# Substitutions in a minibinder designed against a MobA-like protein

The target was a MobA-like NTP transferase domain-containing protein from Pseudoalteromonas, possibly represented here by a single domain.

Target sequence: MSVSNHIHYGLVLAGGRSSRMGTDKAMLVKGNVNLLENAQVCLSTSLCKQVLISRNTEQGIRDRYQDKGPLAGIEAALEHIPNGAWLSILPVDMPLIRSSDLIQLQKTAQESQNAVYFESHMLPCIVKVTEDLKIFLKDALDGKFKNSIYAMLKTQNAQTLVQGEPLYLTNANTPNDWQAVKTHF

Starting minibinder sequence: NFKGLSEEDREIFLESAADYLYAAVRSGSKKKVKKILKLIKEVKENPFTKKEVKKVLKEMKKIVKQ

Predicted complex (target, then binder):
């Protein structure tokens, strides 16, 4: 049985070291929602049929390579996603991201058959789940290649889109970032 | 599989569903969130017509208002 070229899964990157703000960033509150919930809502109202969570808790998918950054979260999640599906990867530190931004990336990936991300913001990104991607991730985590989102996207021949409204791609990585973002809630 | 809807109708559904899902999350009710997520999944996985999708959106609105 072949996997449809239009099947999408989502992954929230909410793993341990992503809590650089002195606390778990996933639990920061945007009104009555936390950033983990915000990311899940965004992916759940995009083209994704299912949303997975990369998080070292009972409810999340645990990394298999400890302390190896976001590629470890992606690597662990691929065991739950059939080859041939698209994967949308969204970190929790983008509190203003919209489902329409994700749909734009998803439609572009389907049309072009390439991985896609917004220019200057390597996340969120859309990648196709393949054996080659799985091999790259294991090799990068084993130290054979650069362990970075950029390296992954380069091996996937990713293309970029220009976001005309870059406000929605704002990262909240410091307390000052968080205060600035809150003015738009 | 969304096969019962045009691309435009899928996007309209997703936009409306996002509004209801966000409202449910803001309410703090995990029960409302679970119900709305279930309805979104059902529309995504079945060949719903435009008319049937409108009924699903009305149900989401009712859930949020409870």
């Amino acid at each position: 049985m072949s996997v449809s070229n239009h099947i999408h899964y989502g992954l929230v990157l909410a793993g341990g070291r992503s809590s650089r703000m002195g606390t778990d960033k996933a639990m920061l509150v945007k009104g009555n929602v936390n950033l983990l919930e915000n990311a899940q809502v965004c992916l759940s109202t995009s083209l994704c049929k299912q949303v997975l969570i990369s998080r070292n808790t009972e409810q999340g998918i645990r990394d298999r390579y400890q302390d190896k950054g976001p590629l470890a979260g992606i690597e662990a999640a691929l065991e739950h996603i059939p080859n041939g599906a698209w994967l949308s990867i969204l970190p929790v530190d983008m509190p203003l991201i919209r489902s329409s931004d994700l749909i734009q990336l998803q439609k572009t990936a389907q049309e072009s058959q390439n991985a896609v991300y917004f220019e200057s913001h390597m996340l969120p990104c859309i990648v196709k789940v393949t054996e080659d991607l799985k091999i790259f991730l294991k090799d990068a985590l084993d130290g054979k290649f650069k362990n970075s989102i950029y390296a992954m996207l380069k091996t996937q021949n990713a293309q970029t889109l220009v976001q005309g409204e870059p406000l929605y791609l704002t990262n909240a990585n410091t307390p000052n970032d968080w205060q600035a973002v809150k003015t738009h809630f | 599989n969304f096969k019962g809807l045009s691309e435009e109708d899928r996007e309209i559904f997703l936009e409306s569903a996002a509004d209801y899902l966000y409202a449910a999350v803001r309410s703090g009710s995990k029960k409302k969130v679970k119900k709305i997520l279930k309805l979104i999944k059902e529309v995504k996985e079945n060949p719903f017509t435009k008319k049937e999708v409108k009924k699903v959106l009305k149900e989401m609105k009712k859930i949020v208002k409870q």

All structures and outcomes described here are model predictions, and none was checked by experiment.

## L14N and A17Y

The first candidate altered the binder's first helix, where Leu14 lay against Thr45, Ser46 and Ile103 of the target and Ala17 only grazed Thr45. It scored far below the starting design, and the model could not place it reliably. Polar asparagine may have spoiled a hydrophobic contact, or tyrosine may have crowded the interface.

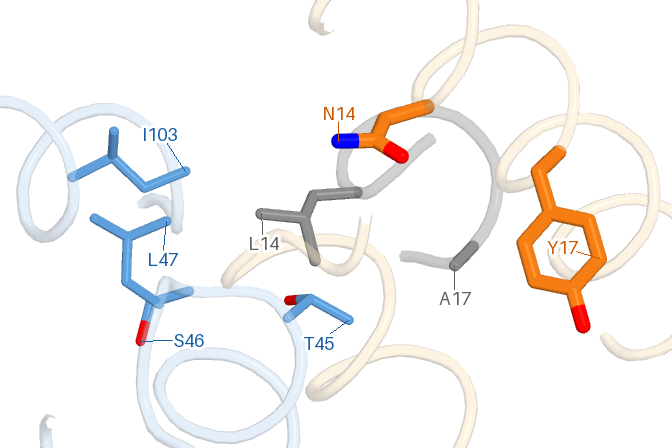
L14N and A17Y overlaid on the earlier pose near target Thr45, Ser46, Leu47 and Ile103, with old side chains gray, new ones orange and target residues blue. Only one of the repeated predictions is pictured each time, with dashes for its possible hydrogen bonds; the text follows the consensus of the predictions, so the two can differ.

## R10Q and F48Y

Neither Arg10, in the binder's first helix, nor Phe48, in a loop, had a stable contact with the target. Replacing them was predicted to impair binding severely. No dependable pose emerged, a result the contacts did not explain.

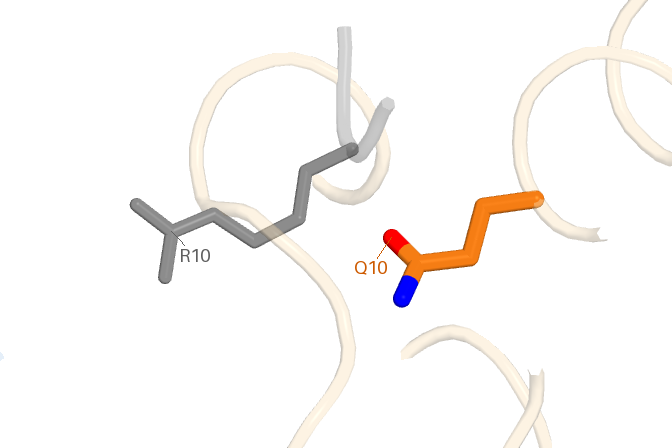
R10Q overlaid on the earlier pose, with no target residue near enough to draw.

## A17S, Y22R and R26Y

Binder Ala17 lay at the edge of target Thr45, Tyr22 rested on target Val33, and Arg26 leaned on target Asn32 and hydrogen-bonded to its backbone. The candidate underperformed in silico. Its position was uncertain, but a charge beside valine and the loss of arginine's hydrogen bond were both plausible costs.

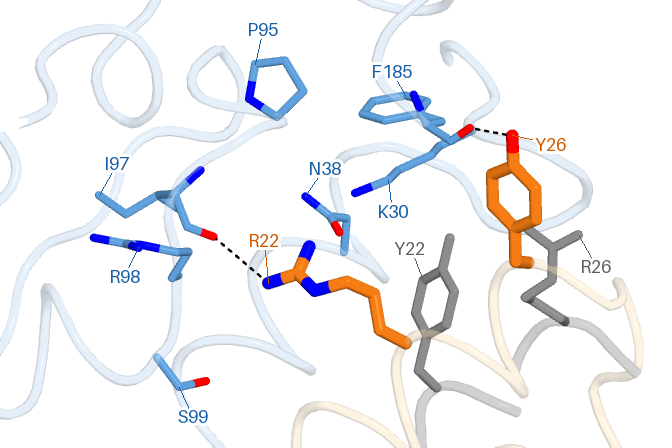
Y22R and R26Y, shown with target residues including Lys30, Asn38, Ile97 and Arg98.

## L14F, R26L and E45R

These substitutions replaced the binder's Leu14, seated on target Thr45, Ser46 and Ile103, its Arg26, bonded to target Asn32, and its second-helix Glu45, which brushed target Lys49. By the model, the candidate was much less likely to bind, and it had no credible placement. Phenylalanine may have been too bulky, leucine's side chain could not donate a hydrogen bond, and the new arginine may have repelled the lysine.

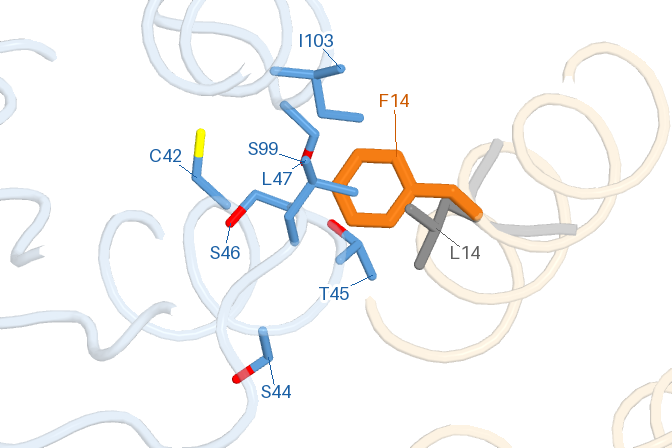
L14F overlaid on the earlier pose near target Thr45, Ser46, Leu47 and Ile103.

## R10Q and Y22L

The substitution of binder Arg10, which had no lasting target partner, was now paired with one at Tyr22, which covered target Val33. This candidate far outperformed the start in silico and became the working design, carrying both forward.

Binder Leu22 settled against target Lys30 and Val41, while Gln10 just reached target Leu47. Binder Arg26 now met target Gly31 and hydrogen-bonded to the Lys30 backbone. The smaller, aliphatic leucine probably fitted this patch better than tyrosine, although its contribution was not separated from that of R10Q.

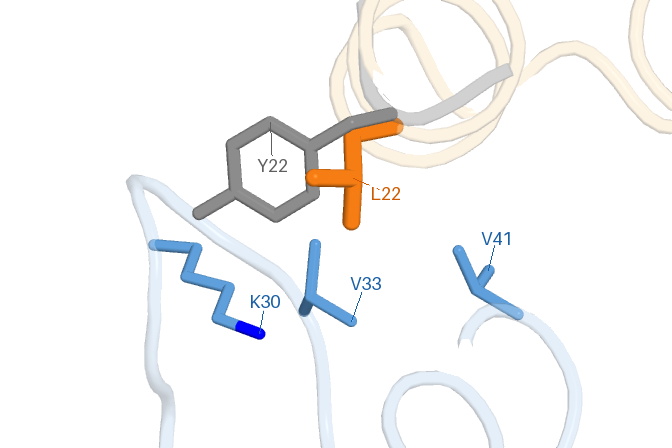
Y22L beside target Lys30, Val33 and Val41.

## E7D, A18R and V53A

Binder Glu7 formed a salt bridge with target Lys107, Ala18 sat on target Thr45, and Val53, in the third helix, made no persistent target contact. The candidate scored below the working design.

Asp7 kept the salt bridge and also lay against the lysine, while Arg18 retained Thr45 and hydrogen-bonded to the backbone of target Ile97. Binder Leu22 exchanged target Lys30 for Val33. These contacts gave little reason for a decline, so shortening Val53 may have weakened the binder's own packing.

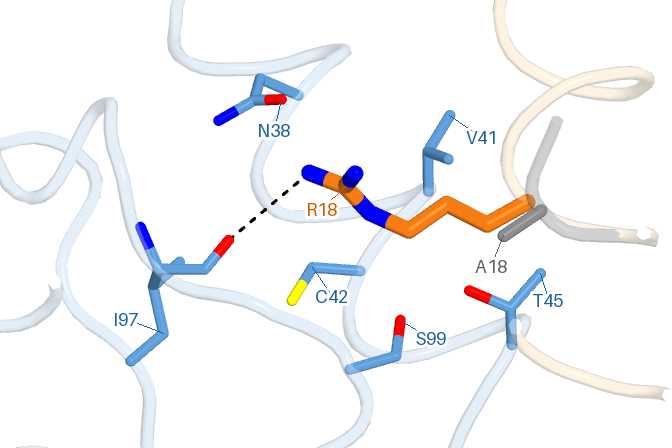
A18R among target Asn38, Val41, Cys42, Thr45, Ile97 and Ser99.

## K3V, A17V and R26N

In the binder, loop residue Lys3 had no regular target partner, Ala17 skimmed target Thr45, and Arg26 engaged target Gly31 and the Lys30 backbone. The three substitutions were predicted to impair binding greatly, leaving the pose unresolved. Asparagine may have been too short to reach the target loop, and β-branched valine is less favorable in a helix than alanine.

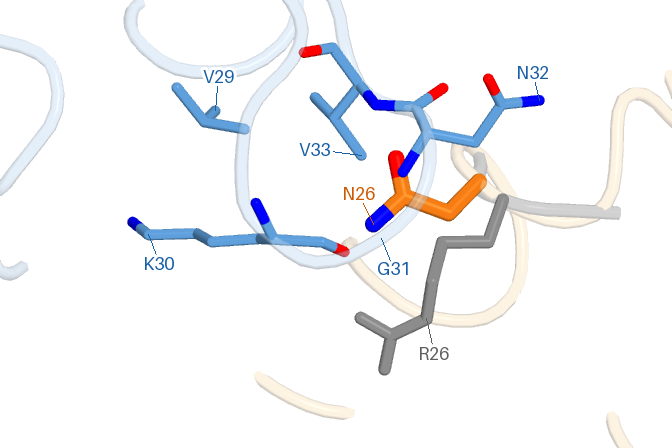
R26N overlaid on the earlier pose beside target residues Val29 to Val33.

## E7V, L21R and R26Y

This candidate changed binder Glu7, paired with target Lys107, Leu21, resting on target Val41, and Arg26, bonded to the target's Lys30 backbone. It underperformed by a wide margin in silico. No trustworthy complex was obtained, perhaps because it gave up a salt bridge and an arginine hydrogen bond while putting a charge on a nonpolar patch.

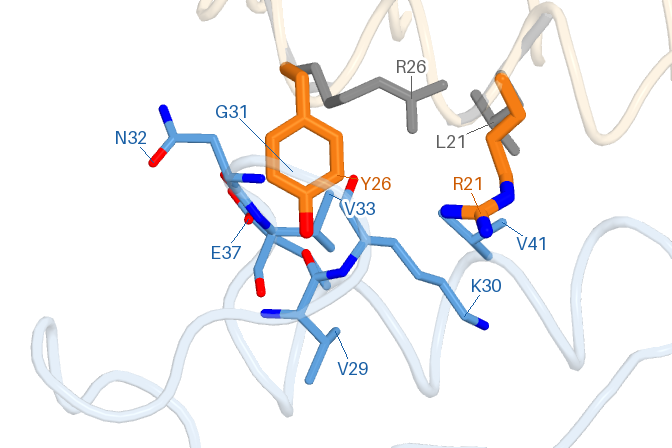
R26Y and L21R overlaid on the earlier pose near target Lys30, Asn32, Val33, Glu37 and Val41.

## N1Q, L22R and K44A

The binder's terminal Asn1 lightly touched target Lys49, and Leu22 contacted target Lys30 and Val41. From the second helix, binder Lys44 hydrogen-bonded to the backbone of target Ser44, Ser46 and Cys48. The candidate scored far below the working design and could not be positioned with confidence. Alanine lacked the amino group for those bonds, and Arg22 would have brought a like charge near Lys30.

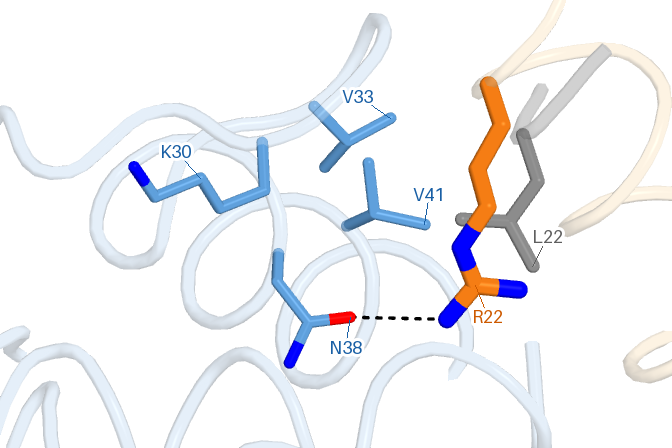
L22R with target Lys30, Val33, Asn38 and Val41.

## L14Y, A18Y and R26L

Tyrosines replaced binder Leu14, on target Thr45 and Ser46, and Ala18, on Thr45, while leucine replaced Arg26 at target Lys30 and Gly31. The model rated this candidate much less likely to bind.

Tyr14 spread onto target Leu47 and Ile103, Tyr18 reached target Val41, and Leu26 lay on target Asn32 and Val33 without arginine's hydrogen bond. The salt bridge from binder Glu11 to target Lys107 disappeared, as did binder Leu22's contact with Lys30. The broader nonpolar contact apparently did not repay these losses.

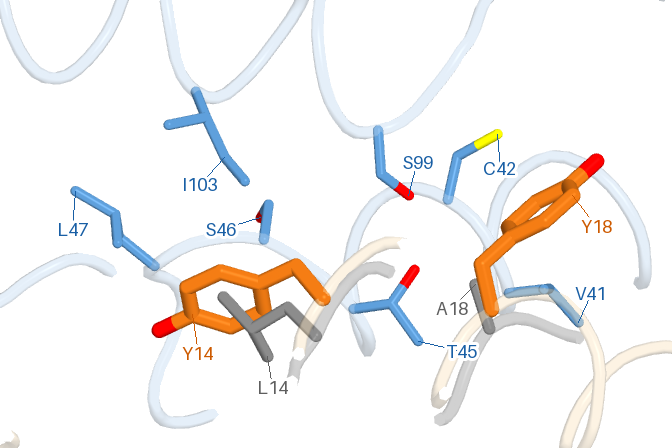
L14Y and A18Y near target Val41, Thr45, Ser46, Leu47 and Ile103.

## L14Q, V25Y and K44V

Binder Leu14 rested on target Thr45 and Ser46, Val25 met target Val33 and Glu37, and Lys44 bonded to the target backbone around Ser46. Substituting all three was predicted to impair binding markedly.

The binder adopted another pose, with Gln14 grazing target Lys107, Tyr25 on target Val41 and Thr45, and Val44 disengaged. Changing contacts across so much of the interface probably left too little to hold the original alignment.

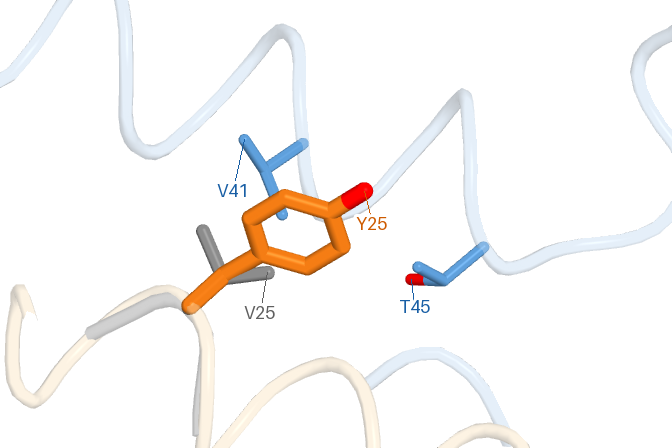
V25Y with target Val41 and Thr45, the old binder overlaid on the new pose.

## E7D, E11V and A18R

Binder Glu7 and Glu11 each formed a salt bridge with target Lys107, and Ala18 contacted target Thr45. The candidate outperformed the working design in silico and replaced it, so all three substitutions were retained.

Asp7 preserved its salt bridge, Val11 moved onto target Ile103, and Arg18 again spanned Thr45 to bond with the target's Ile97 backbone. Elsewhere in the binder, Gln10 gained a hydrogen bond to Lys107, Glu15 gained one to target Ser100, and Leu14 regained Ile103, while Leu22 and Arg26 released target Lys30. Because E7D and A18R had fared worse alongside V53A, the difference lay in adding Val11, keeping Val53, or both. Valine plausibly suited the nonpolar Ile103 while Asp7 balanced the lysine's charge.

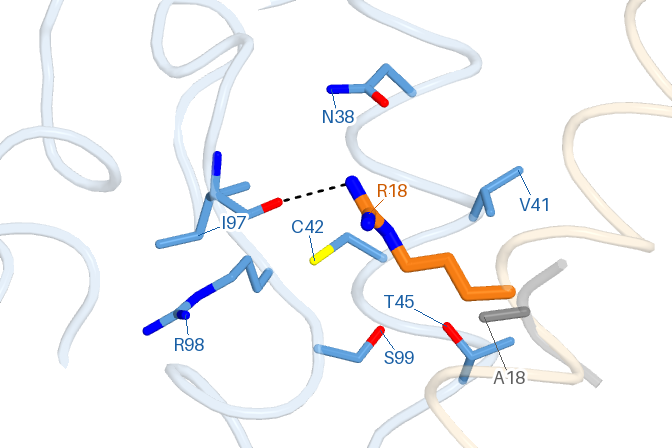
A18R with target residues including Thr45, Ile97, Arg98 and Ser99.

## N1D, L14A and L21V

Binder Asn1 now had no consistent target partner, Leu14 lay on target Thr45, Ser46 and Ile103, and Leu21 covered target Val41. The candidate scored below the new working design.

Asp1 brushed target His6 and Val21 kept Val41, but Ala14 only skimmed target Thr45, Ser99 and Ile103. Binder Val11 shifted from Ile103 to target Ser100, and Arg18 added target Cys42. Alanine probably left the space at position 14 underfilled.

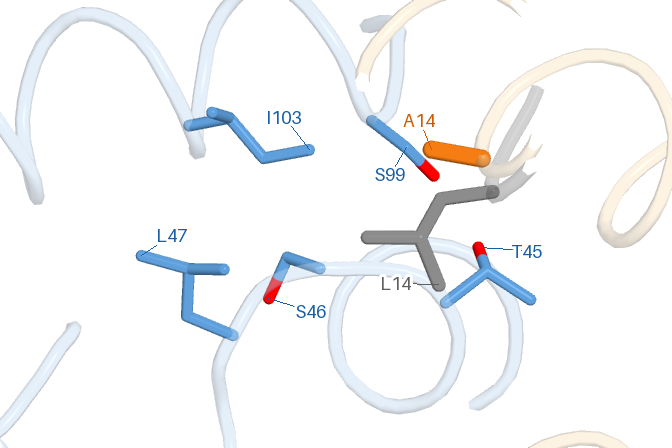
L14A near target Thr45, Ser46, Leu47, Ser99 and Ile103.

## N1Q and F48Y

Neither of the binder loop residues Asn1 and Phe48 held a lasting target contact. With both replaced, the candidate was far less likely to bind, by the model, and had no reliable pose. The interface offered no explanation, but both candidates containing F48Y had fared badly, suggesting that the added hydroxyl disturbed the binder's own structure.

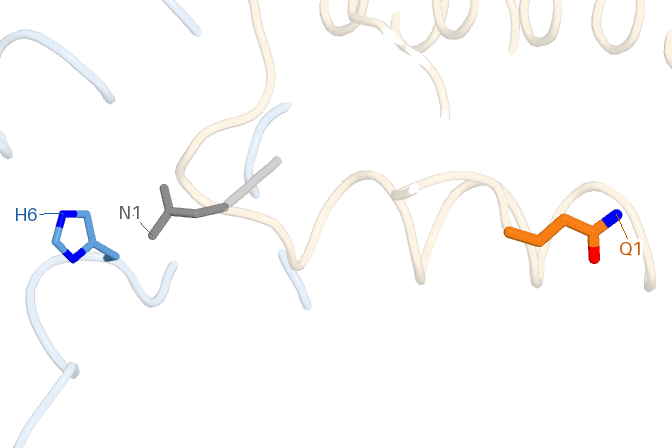
N1Q overlaid on the earlier pose near target His6.

## F2W, L14I and R18Q

Binder Phe2 rested on target Leu47, Leu14 on target Thr45, Ser46 and Ile103, and Arg18 on Thr45 with a bond to the target's Ile97 backbone. This candidate greatly underperformed in silico.

Trp2 only grazed Ile103, Ile14 kept Ile103 alone, and Gln18 held Thr45 without the hydrogen bond. Binder Val11 and Glu15 lost their holds on target Ile103 and Ser100, and Asp7 no longer lay against target Lys107. The substitutions looked conservative, but side-chain shape and reach seemed to matter here.

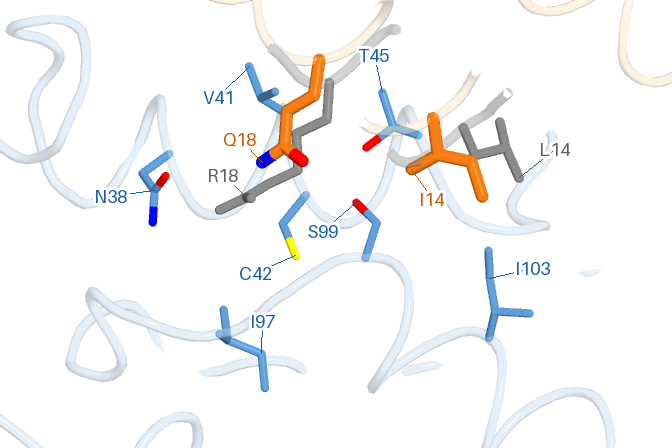
R18Q and L14I near target Val41, Thr45, Ile97, Ser99 and Ile103.

## N1Q and K55A

Binder Asn1 and third-helix Lys55 both lacked stable target contacts. The candidate scored level with the working design and was not adopted. Gln1 hydrogen-bonded to the backbone of target Leu47, while Ala55 stayed out of contact. A bond from a flexible chain end may have been worth little.

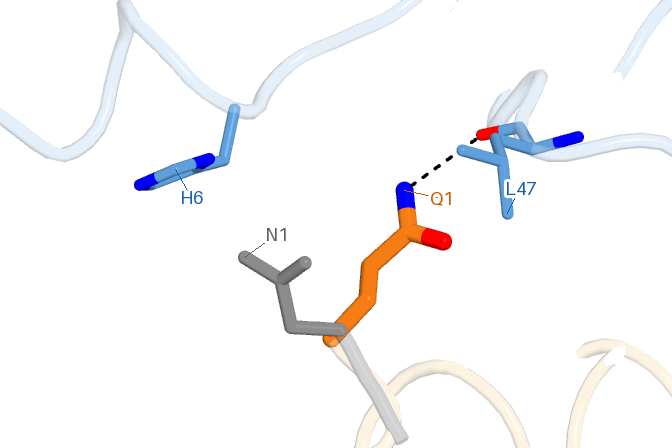
N1Q beside target His6 and Leu47.

## N1Q and K34N

Here the substitution at binder Asn1 accompanied one at second-helix Lys34, neither residue being steadily engaged with the target. Predicted binding was essentially unchanged, and the working design was kept. Gln1 again reached the target's Leu47 backbone, Asn34 found no partner, and binder Leu22 lost target Val33. This repeated tolerance of N1Q pointed further to F48Y as the cause of the earlier loss.

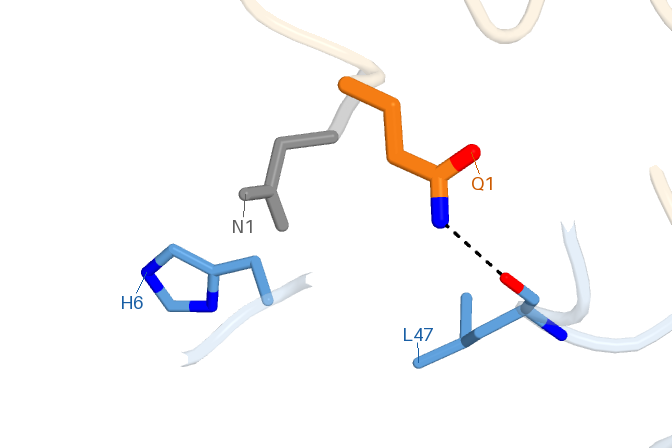
N1Q with target His6 and Leu47.

## L14Q, L22Q and V25K

Binder Leu14 contacted target Thr45, Ser46 and Ile103, Leu22 lay on target Val33 and Val41, and Val25 met target Val33 and Glu37. The candidate scored far below the working design, and its placement remained uncertain. Polar replacements probably stripped away too much of the helix's hydrophobic face, even though lysine might have paired with Glu37.

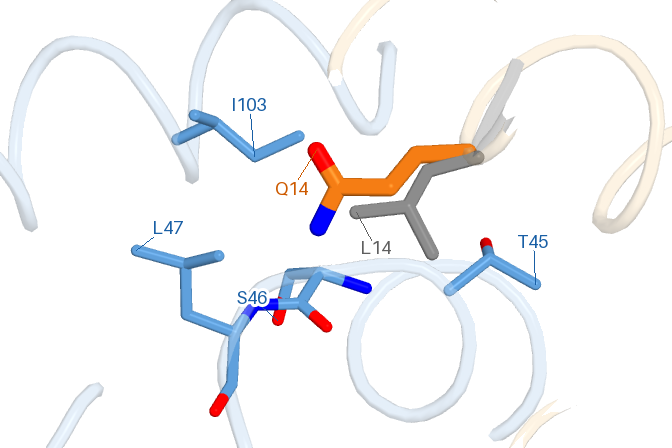
L14Q overlaid on the earlier pose near target Thr45, Ser46, Leu47 and Ile103.

## The final design and the target's preferences

The best design combined R10Q and Y22L with E7D, E11V and A18R. It scored far above the start, and its interface was modelled with confidence.

Final sequence: NFKGLSDEDQVIFLESARDYLLAAVRSGSKKKVKKILKLIKEVKENPFTKKEVKKVLKEMKKIVKQ

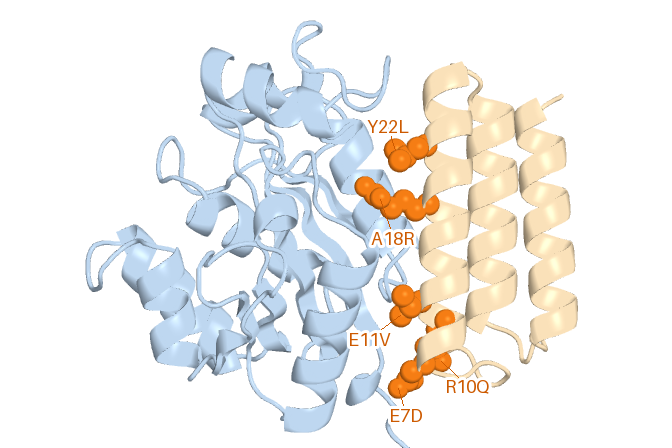
The whole final complex, with the target pale blue, the binder pale orange and the side chains that differ from the start as orange spheres.

Since substitutions were always made in groups, the preferences at individual positions remained inferences. The predictions favored a binder helix with a modestly sized aliphatic face: Val11 on target Ile103, Leu14 on Thr45, Ser46 and Ile103, Leu21 and Leu22 on Val41, and Leu22 and Val25 on Val33. Every candidate that replaced Leu14 scored lower, whether the replacement was smaller, aromatic, polar or isomeric. Binder Phe2 extended this face onto target Leu47.

Around it, the predictions favored polar groups with enough reach to meet specific partners. The binder's acidic Asp7 and neutral Gln10 engaged target Lys107, and Glu15 bonded to target Ser100. Binder Arg18 reached the target's Ile97 backbone, and Lys44 the backbone of Ser44, Ser46 and Cys48. Arg26 ended up against target Val33 without its earlier hydrogen bond, yet every candidate replacing it had scored lower.

The predictions weighed against putting charges or bulky rings on the aliphatic face, and against removing Lys44. Away from the interface, binder positions 1, 34 and 55 tolerated the substitutions N1Q, K34N and K55A, whereas Phe48, and possibly Val53, appeared best left unchanged.